# Side-chain changes in a nanobody modelled against a glyoxalase-like protein

The target was a glyoxalase-like domain-containing protein from Actinomycetes: MATYIKSVTFDCADALVVGRFWAAALGGELEEDSTSDKSFVEAPGWGGPNLWFQRVPESKTTKLRMHFDLRAPDGVAAEVKRLEALGATVADNQREDDQREDDQGELVVMRDPEGNEFCVEL

The starting binder was a nanobody (VHH): EVQLVESGGGVVQPGRSLRLSCAASGFTFSGRNMHWVRQAPGKGLEWIGNIFSGGSTYYNPSLKSLVTISRDDSTNTLYLQMNSLRAEDTAIYYCARLSGFEDDRVHFYWGKGTLVTVSS

Folding the sequences together gives this model.
């Protein structure tokens, strides 16, 4: 029998900052017992994945070796603006290459409030 | 001790409506996402929907038109309204909540369930 991903855990500097961002971004809910040391985001629906954030003393020094690819069902540009309002930033250079010719090529790389990279795409 | 107690089940005729209740204790109910799940005889678990602490609801698409989940945080009670019941809705109905910080391993706390039998 195969296993499945029920949650993803991130190391972080402030679990409330990143937990609030991801709860709002994904339409989930930050558990009320969450603290700056450890937080839990419950995804909408049944299948997860839920998110844990845990504070660690070490800083992020290189890009992530794993990242989320997020669907933007109402359009990439609109979703990017929404996520910026929540505290994300656009990574450089992807915006300068808006000359993509197909809709499946539209992709924006962003960073969460702690600099964790993720992609927004259709 | 986390406790979830479902009630309101019974035998009901097809086409009728039924409201189930889940009484919660042993945790801060108003701060928790809550689920309804059912299990028909000889079948696996079927998720019905959830309701977040702020009242936002999400439903299994196959059941969305037939069910409504609500909560009353003043009485620590979760509700499931079911309409236009059919024989295939015969099942044991459970309320559930994820373990959060109480356990390092995330799993569900379940009630004992309440049986709904839809029969003419």
């Amino acid at each position: 029998m195969a296993t499945y991903i029920k949650s993803v855990t991130f190391d972080c500097a402030d679990a409330l900052v990143v937990g609030r961002f991801w709860a709002a971004a994904l339409g989930g809910e930050l558990e009320e017992d969450s603290t700056s040391d450890k937080s839990f985001v419950e995804a909408p629906g049944w299948g997860g994945p839920n998110l844990w954030f845990q504070r660690v003393p070490e800083s992020k020094t290189t890009k992530l070796r794993m990242h989320f690819d997020l669907r933007a069902p109402d359009g990439v540009a609109a979703e990017v603006k929404r996520l910026e309002a929540l505290g994300a930033t656009v990574a450089d250079n992807q915006r300068e290459d808006d000359q993509r010719e197909d809709d499946q090529g539209e992709l924006v790389v962003m960073r969460d409030p702690e600099g964790n990279e993720f992609c927004v795409e259709l | 001790e986390v406790q979830l107690v479902e009630s309101g089940g019974g035998v009901v005729q097809p086409g009728r409506s039924l409201r189930l209740s889940c009484a919660a204790s042993g945790f801060t109910f108003s701060g928790r996402n809550m689920h309804w799940v059912r299990q028909a005889p000889g079948k696996g678990l079927e998720w019905i929907g959830n309701i977040f602490s702020g009242g936002s609801t999400y439903y299994n698409p196959s059941l969305k038109s037939l069910v409504t989940i609500s909560r009353d945080d003043s009485t620590n009670t979760l509700y499931l309204q079911m309409n236009s019941l059919r024989a295939e809705d015969t099942a044991i109905y459970y309320c559930a909540r994820l373990s959060g910080f109480e356990d390092d391993r995330v799993h569900f706390y379940w009630g004992k369930g309440t049986l709904v039998t839809v029969s003419s």

The target's site comprised an acidic loop (G27 to S34), a second loop (E42 to W46), and neighbouring strands bearing F40 and W52. The nanobody met it with its three binding loops, CDR1 to CDR3, and part of its framework. Residues are numbered sequentially along each chain, not by an antibody scheme.

All structures and outcomes here were predicted by computation, and none was measured. Each trial altered the best design so far, called the template, and was compared with it.

## Trial 1: F to R at position 52, F to M at position 108

The binder's F52, in CDR2, lay against target G28, E29 and P44, and its F108, in CDR3, against target W46. The variant scored below the template and could not be placed reliably. Lost aromatic packing at either position may have been responsible.

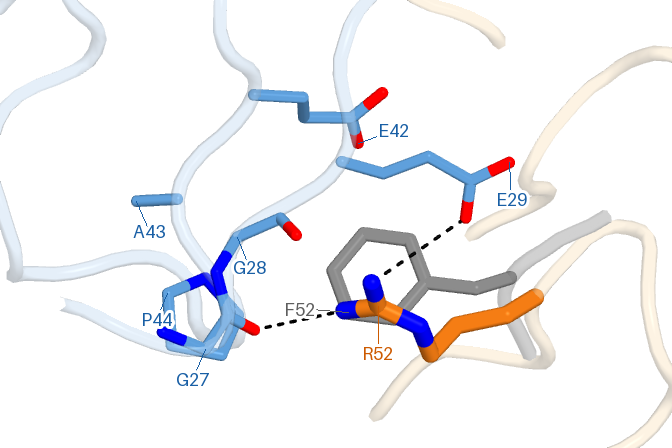
F to R at position 52 near target E29 and P44, with the old side chain gray, the new one orange and target residues blue. Throughout, dashed lines are the polar contacts of just the one model drawn; the text goes by what most predictions agree on, which may be fewer bonds.

## Trial 2: T to K at position 28, N to W at position 50

In CDR1, T28 grazed target E32, while the binder's N50, in CDR2, hydrogen-bonded to the backbone of target G45. This pair scored far below the template, with no dependable binding geometry. Tryptophan may have crowded the target loop, although neither change was tested alone.

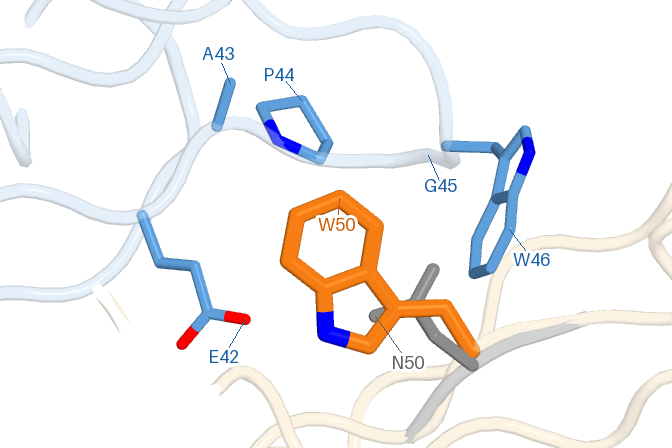
N to W at position 50, overlaid on the template's pose, near target G45 and W46.

## Trial 3: V to E at position 106

V106 in CDR3 rested on target F40 and W52. Its replacement scored far above the template and was carried forward. Glutamate kept that packing, formed a salt bridge with target K6, and hydrogen-bonded to target S7, N50 and W52. Its carboxylate apparently satisfied polar groups that valine could not. Elsewhere, binder G100 gained a backbone hydrogen bond to target E31, and binder E102 no longer sat near that like charge.

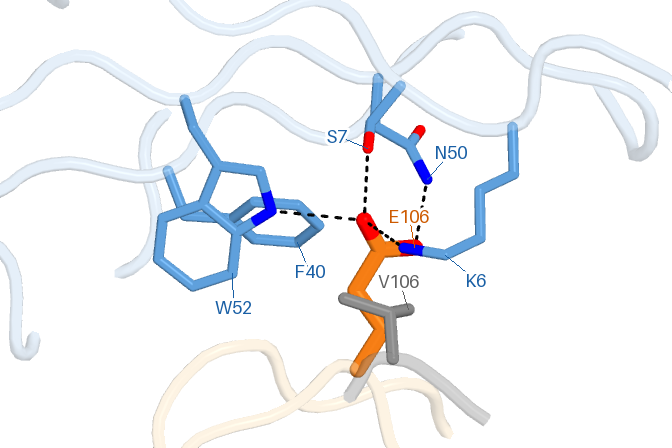
V to E at position 106, among target K6, S7, F40, N50 and W52.

## Trial 4: N to D at position 33

N33 in CDR1 touched target E42 and hydrogen-bonded to it. Aspartate scored far below the template, leaving the pose uncertain. Since the two side chains are similar in shape, repulsion from target E29 and E42 was the likely cause.

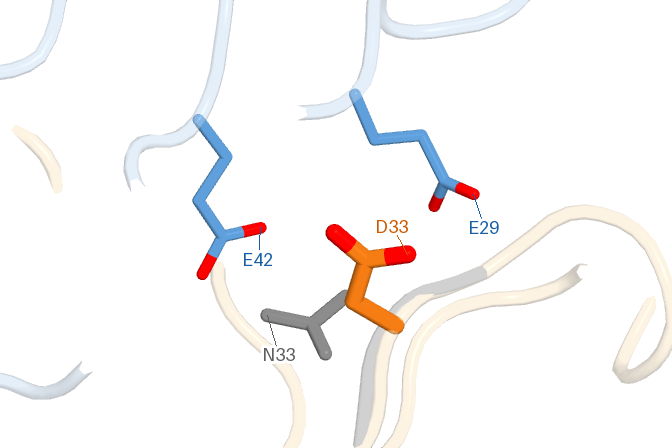
N to D at position 33, overlaid on the template's pose, near target E29 and E42.

## Trial 5: Y to K at position 58

Y58 in CDR2 leaned on target P44. With lysine, the design scored below the template. K58 still reached the proline, but binder N50 lost its bond to target G45, suggesting that the ring had helped seat CDR2.

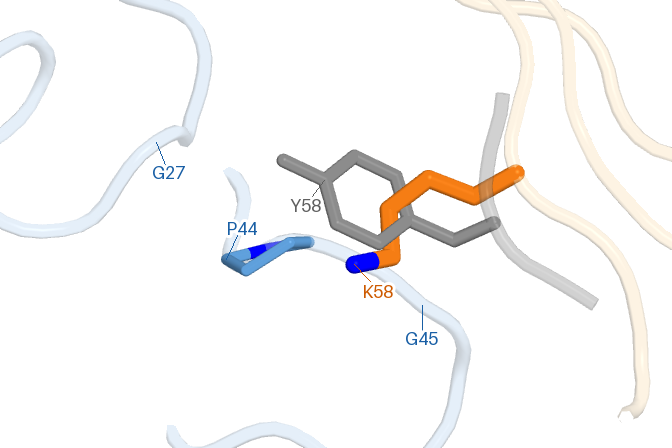
Y to K at position 58, beside target G27, P44 and G45.

## Trial 6: F to N at position 52, E to W at position 106

Binder F52 covered target G28, E29 and P44, and binder E106 held the polar network around target K6. The variant scored far below the template. No trustworthy pose emerged, and losing either the ring or the carboxylate could have been costly.

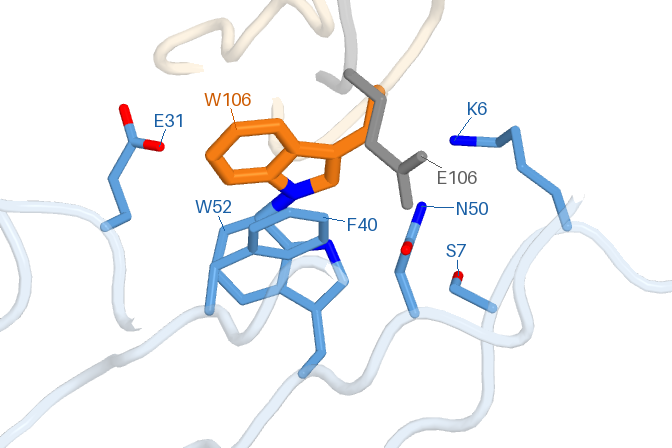
E to W at position 106, near target K6, F40 and W52.

## Trial 7: F to V at position 52, Y to L at position 58

Both CDR2 rings touched target P44, with F52 also spanning target G28 and E29. The aliphatic pair scored far below the template. L58 retained the proline contact, but V52 only brushed target E29, and binder N50 and S53 each lost a hydrogen bond. The smaller side chains probably underfilled this surface.

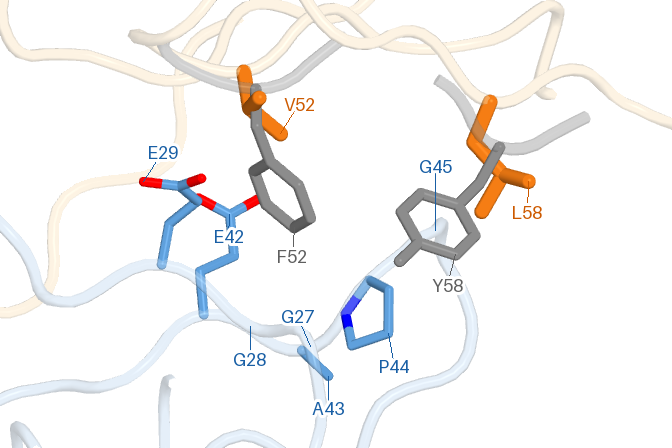
F to V at position 52 and Y to L at position 58, around target E29 and P44.

## Trial 8: H to V at position 35, S to N at position 53

H35 in CDR1 bonded to target E42 and touched target W46, while S53 in CDR2 bonded to target E29 through backbone and side chain. Together the changes scored far below the template. The pose was unresolved, so disruption of these hydrogen bonds remained an inference.

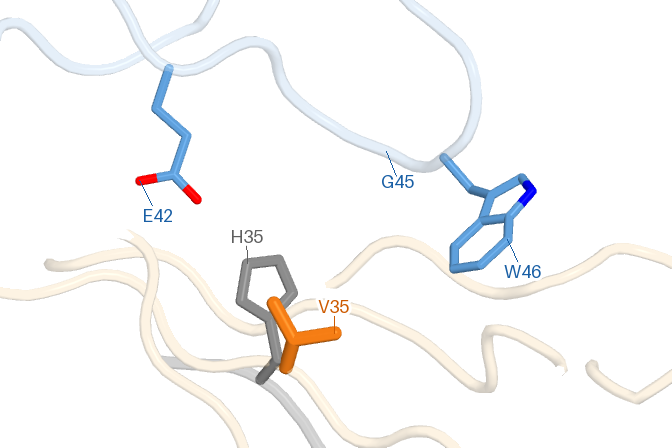
H to V at position 35, near target E42 and W46.

## Trial 9: G to S at position 31

G31 in CDR1 scarcely reached target E29 and E32. Serine scored about level with the template and was not kept. It touched and hydrogen-bonded to target E32, perhaps merely replacing a bond to water.

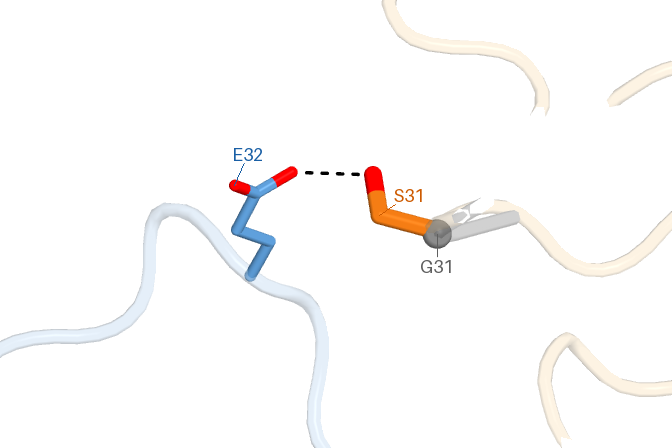
G to S at position 31, beside target E32.

## Trial 10: R to Y at position 32

R32 in CDR1 formed salt bridges with target E31 and D33. Tyrosine scored far below the template and yielded no reliable complex. A neutral ring presumably could not replace a positive charge facing two carboxylates.

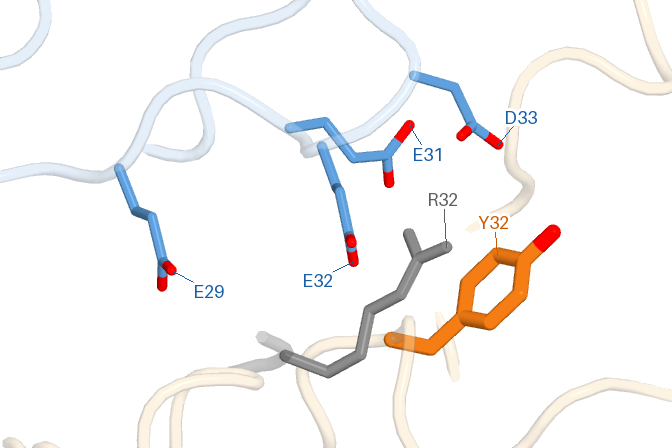
R to Y at position 32, near target E31 and D33.

## Trial 11: H to M at position 35

Binder H35 joined target E42 by a hydrogen bond and lay against target W46. The change scored far below the template. Methionine preserved the packing but not the bond, pointing to histidine's polar contact as its important contribution.

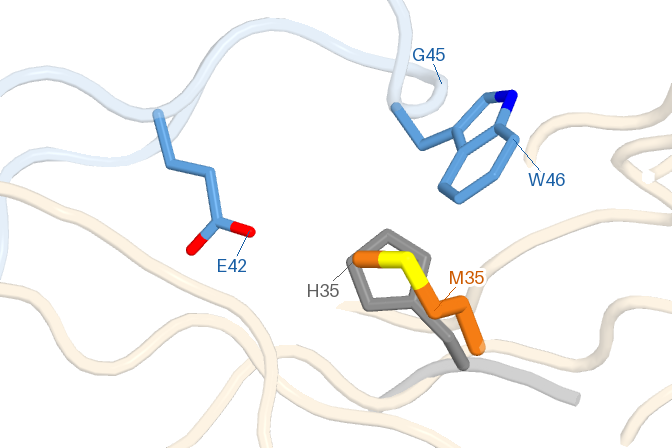
H to M at position 35, beside target E42 and W46.

## Trial 12: R to N at position 32, Y to V at position 58

Binder R32 paired with target E31 and D33, and binder Y58 met target P44. This variant scored far below the template. N32 only skimmed the acidic loop, and V58 touched target G45 instead. The bonds from binder N50 to target G45 and binder E106 to target W52 also disappeared. Both changes probably contributed.

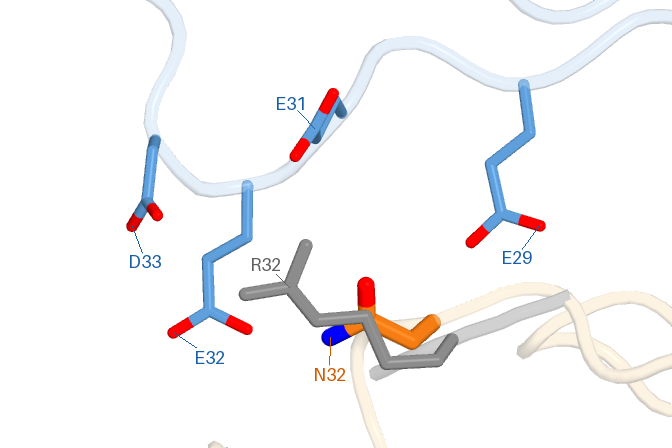
R to N at position 32, near target E29, E31, E32 and D33.

## Trial 13: R to W at position 32

Tryptophan replaced the binder arginine that bridged target E31 and D33. It scored far below the template, without a settled pose. Bulk, it seemed, was no substitute for charge.

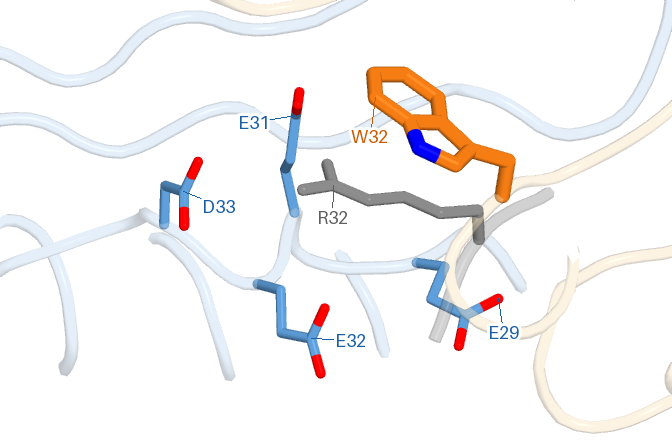
R to W at position 32, beside target E31 and D33.

## Trial 14: G to R at position 100, F to M at position 101

In CDR3, the G100 backbone bonded to target E31, and F101 nestled among target E31, D33, S34, K38, S39, F40 and W52. The pair scored below the template. R100 kept the backbone bond and added a salt bridge to target E31, a bond to the target's D33 backbone and contact with its W52. Binder D104 also engaged target K38 and W52. M101, however, made no lasting contact, a loss that probably outweighed these gains.

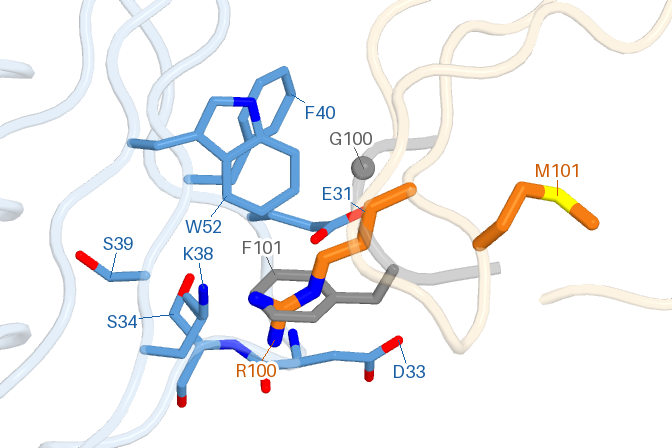
G to R at position 100 and F to M at position 101, near target E31, D33, F40 and W52.

## Trial 15: N to G at position 33, F to W at position 108

Binder N33 bonded to target E42, and binder F108 rested on target W46. The combination scored above the template and replaced it. G33 made a backbone hydrogen bond to target E29, and binder F52 now reached target E42. W108 stayed against target W46, which binder H35 ceased to touch. The room left by glycine or the larger ring may have helped, but their effects were not separated.

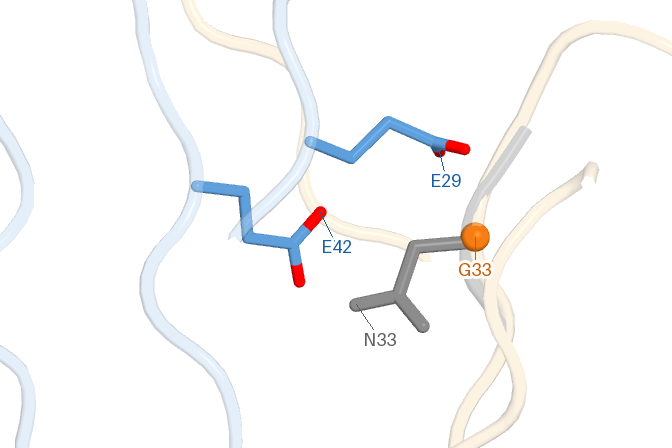
N to G at position 33, near target E29 and E42.

## Trial 16: F to V at position 52, Y to N at position 58

Binder F52 now covered target G28, E29, E42 and P44, while binder Y58 touched that proline and bonded to the target's G27 backbone. The variant scored far below the template. Both new residues made only glancing contact, and binder N50 lost its bond to target G45, again suggesting that the rings supported CDR2.

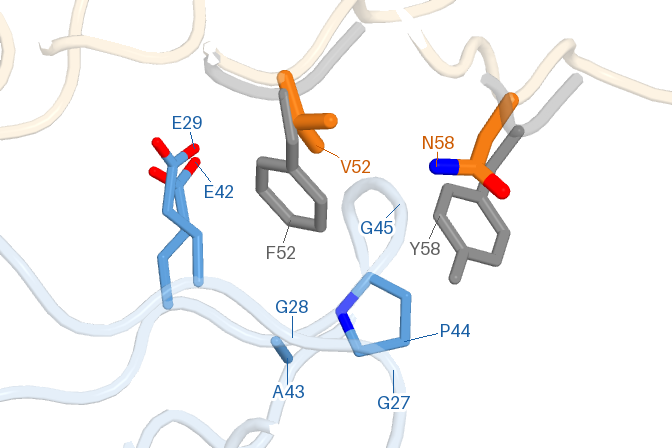
F to V at position 52 and Y to N at position 58, around target G27, E29 and P44.

## Trial 17: G to S at position 33, R to G at position 105

The binder's G33 backbone bonded to target E29, whereas R105 in CDR3 had no steady partner. The result scored about even with the template, which was retained. S33 bonded to target E42 instead, plausibly an equal exchange, and G105 likewise made no lasting contact.

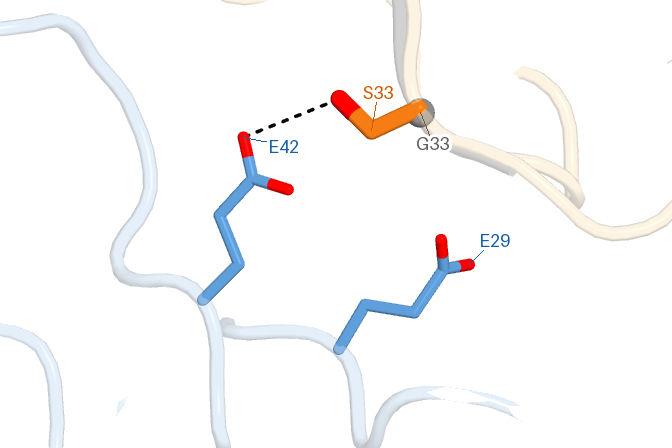
G to S at position 33, beside target E29 and E42.

## Trial 18: F to L at position 101, D to E at position 104

Binder F101 lay between the target's acidic loop and strands, and binder D104 formed a salt bridge with target K38. These changes scored above the template and were kept. L101 held all the ring's contacts except target W52 and added a backbone bond to target E31. E104 only grazed target K38 and W52, and binder E102 came near the like charges of target E31 and D33. Leucine may have seated the loop better, but these mixed contacts did not clearly explain the gain.

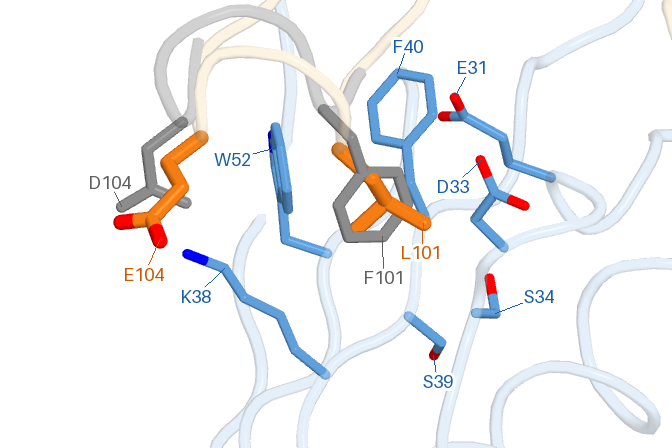
F to L at position 101 and D to E at position 104, near target E31, K38, F40 and W52.

## The final design and the target's preferences

The best design came from trial 18 and scored far above the start. It carried G33, L101, E104, E106 and W108, and its interface was predicted with confidence.

Its sequence was: EVQLVESGGGVVQPGRSLRLSCAASGFTFSGRGMHWVRQAPGKGLEWIGNIFSGGSTYYNPSLKSLVTISRDDSTNTLYLQMNSLRAEDTAIYYCARLSGLEDEREHWYWGKGTLVTVSS

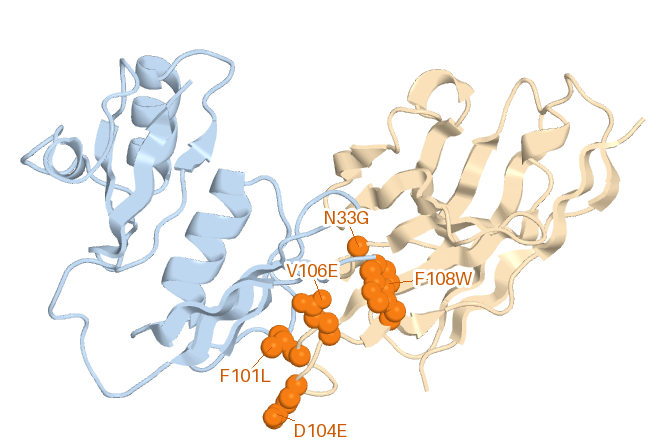
The final complex, with the target pale blue, the binder pale orange and side chains that differ from the start as orange spheres.

The predictions favored matched charges on the binder: arginine at 32 facing target E31 and D33, and glutamate at 106 beside target K6 and its polar neighbours. They also favored aromatic rings at 52 and 58 around target P44, histidine at 35 bonding to target E42, and a hydrophobic residue at 101 that stayed seated, as leucine and phenylalanine did.

Binder position 33 suited a small, neutral residue. Binder V37, W47, W108 and W110 surrounded target W46, while binder N50 and S53 supplied hydrogen bonds, although none of these six was tested alone.

The predictions disfavored an acid at binder position 33, a neutral residue at 32, a nonpolar one at 35, and removal of the CDR2 rings. New polar contacts at 31 or 100 did not ensure better predicted binding, particularly when established packing was lost alongside them.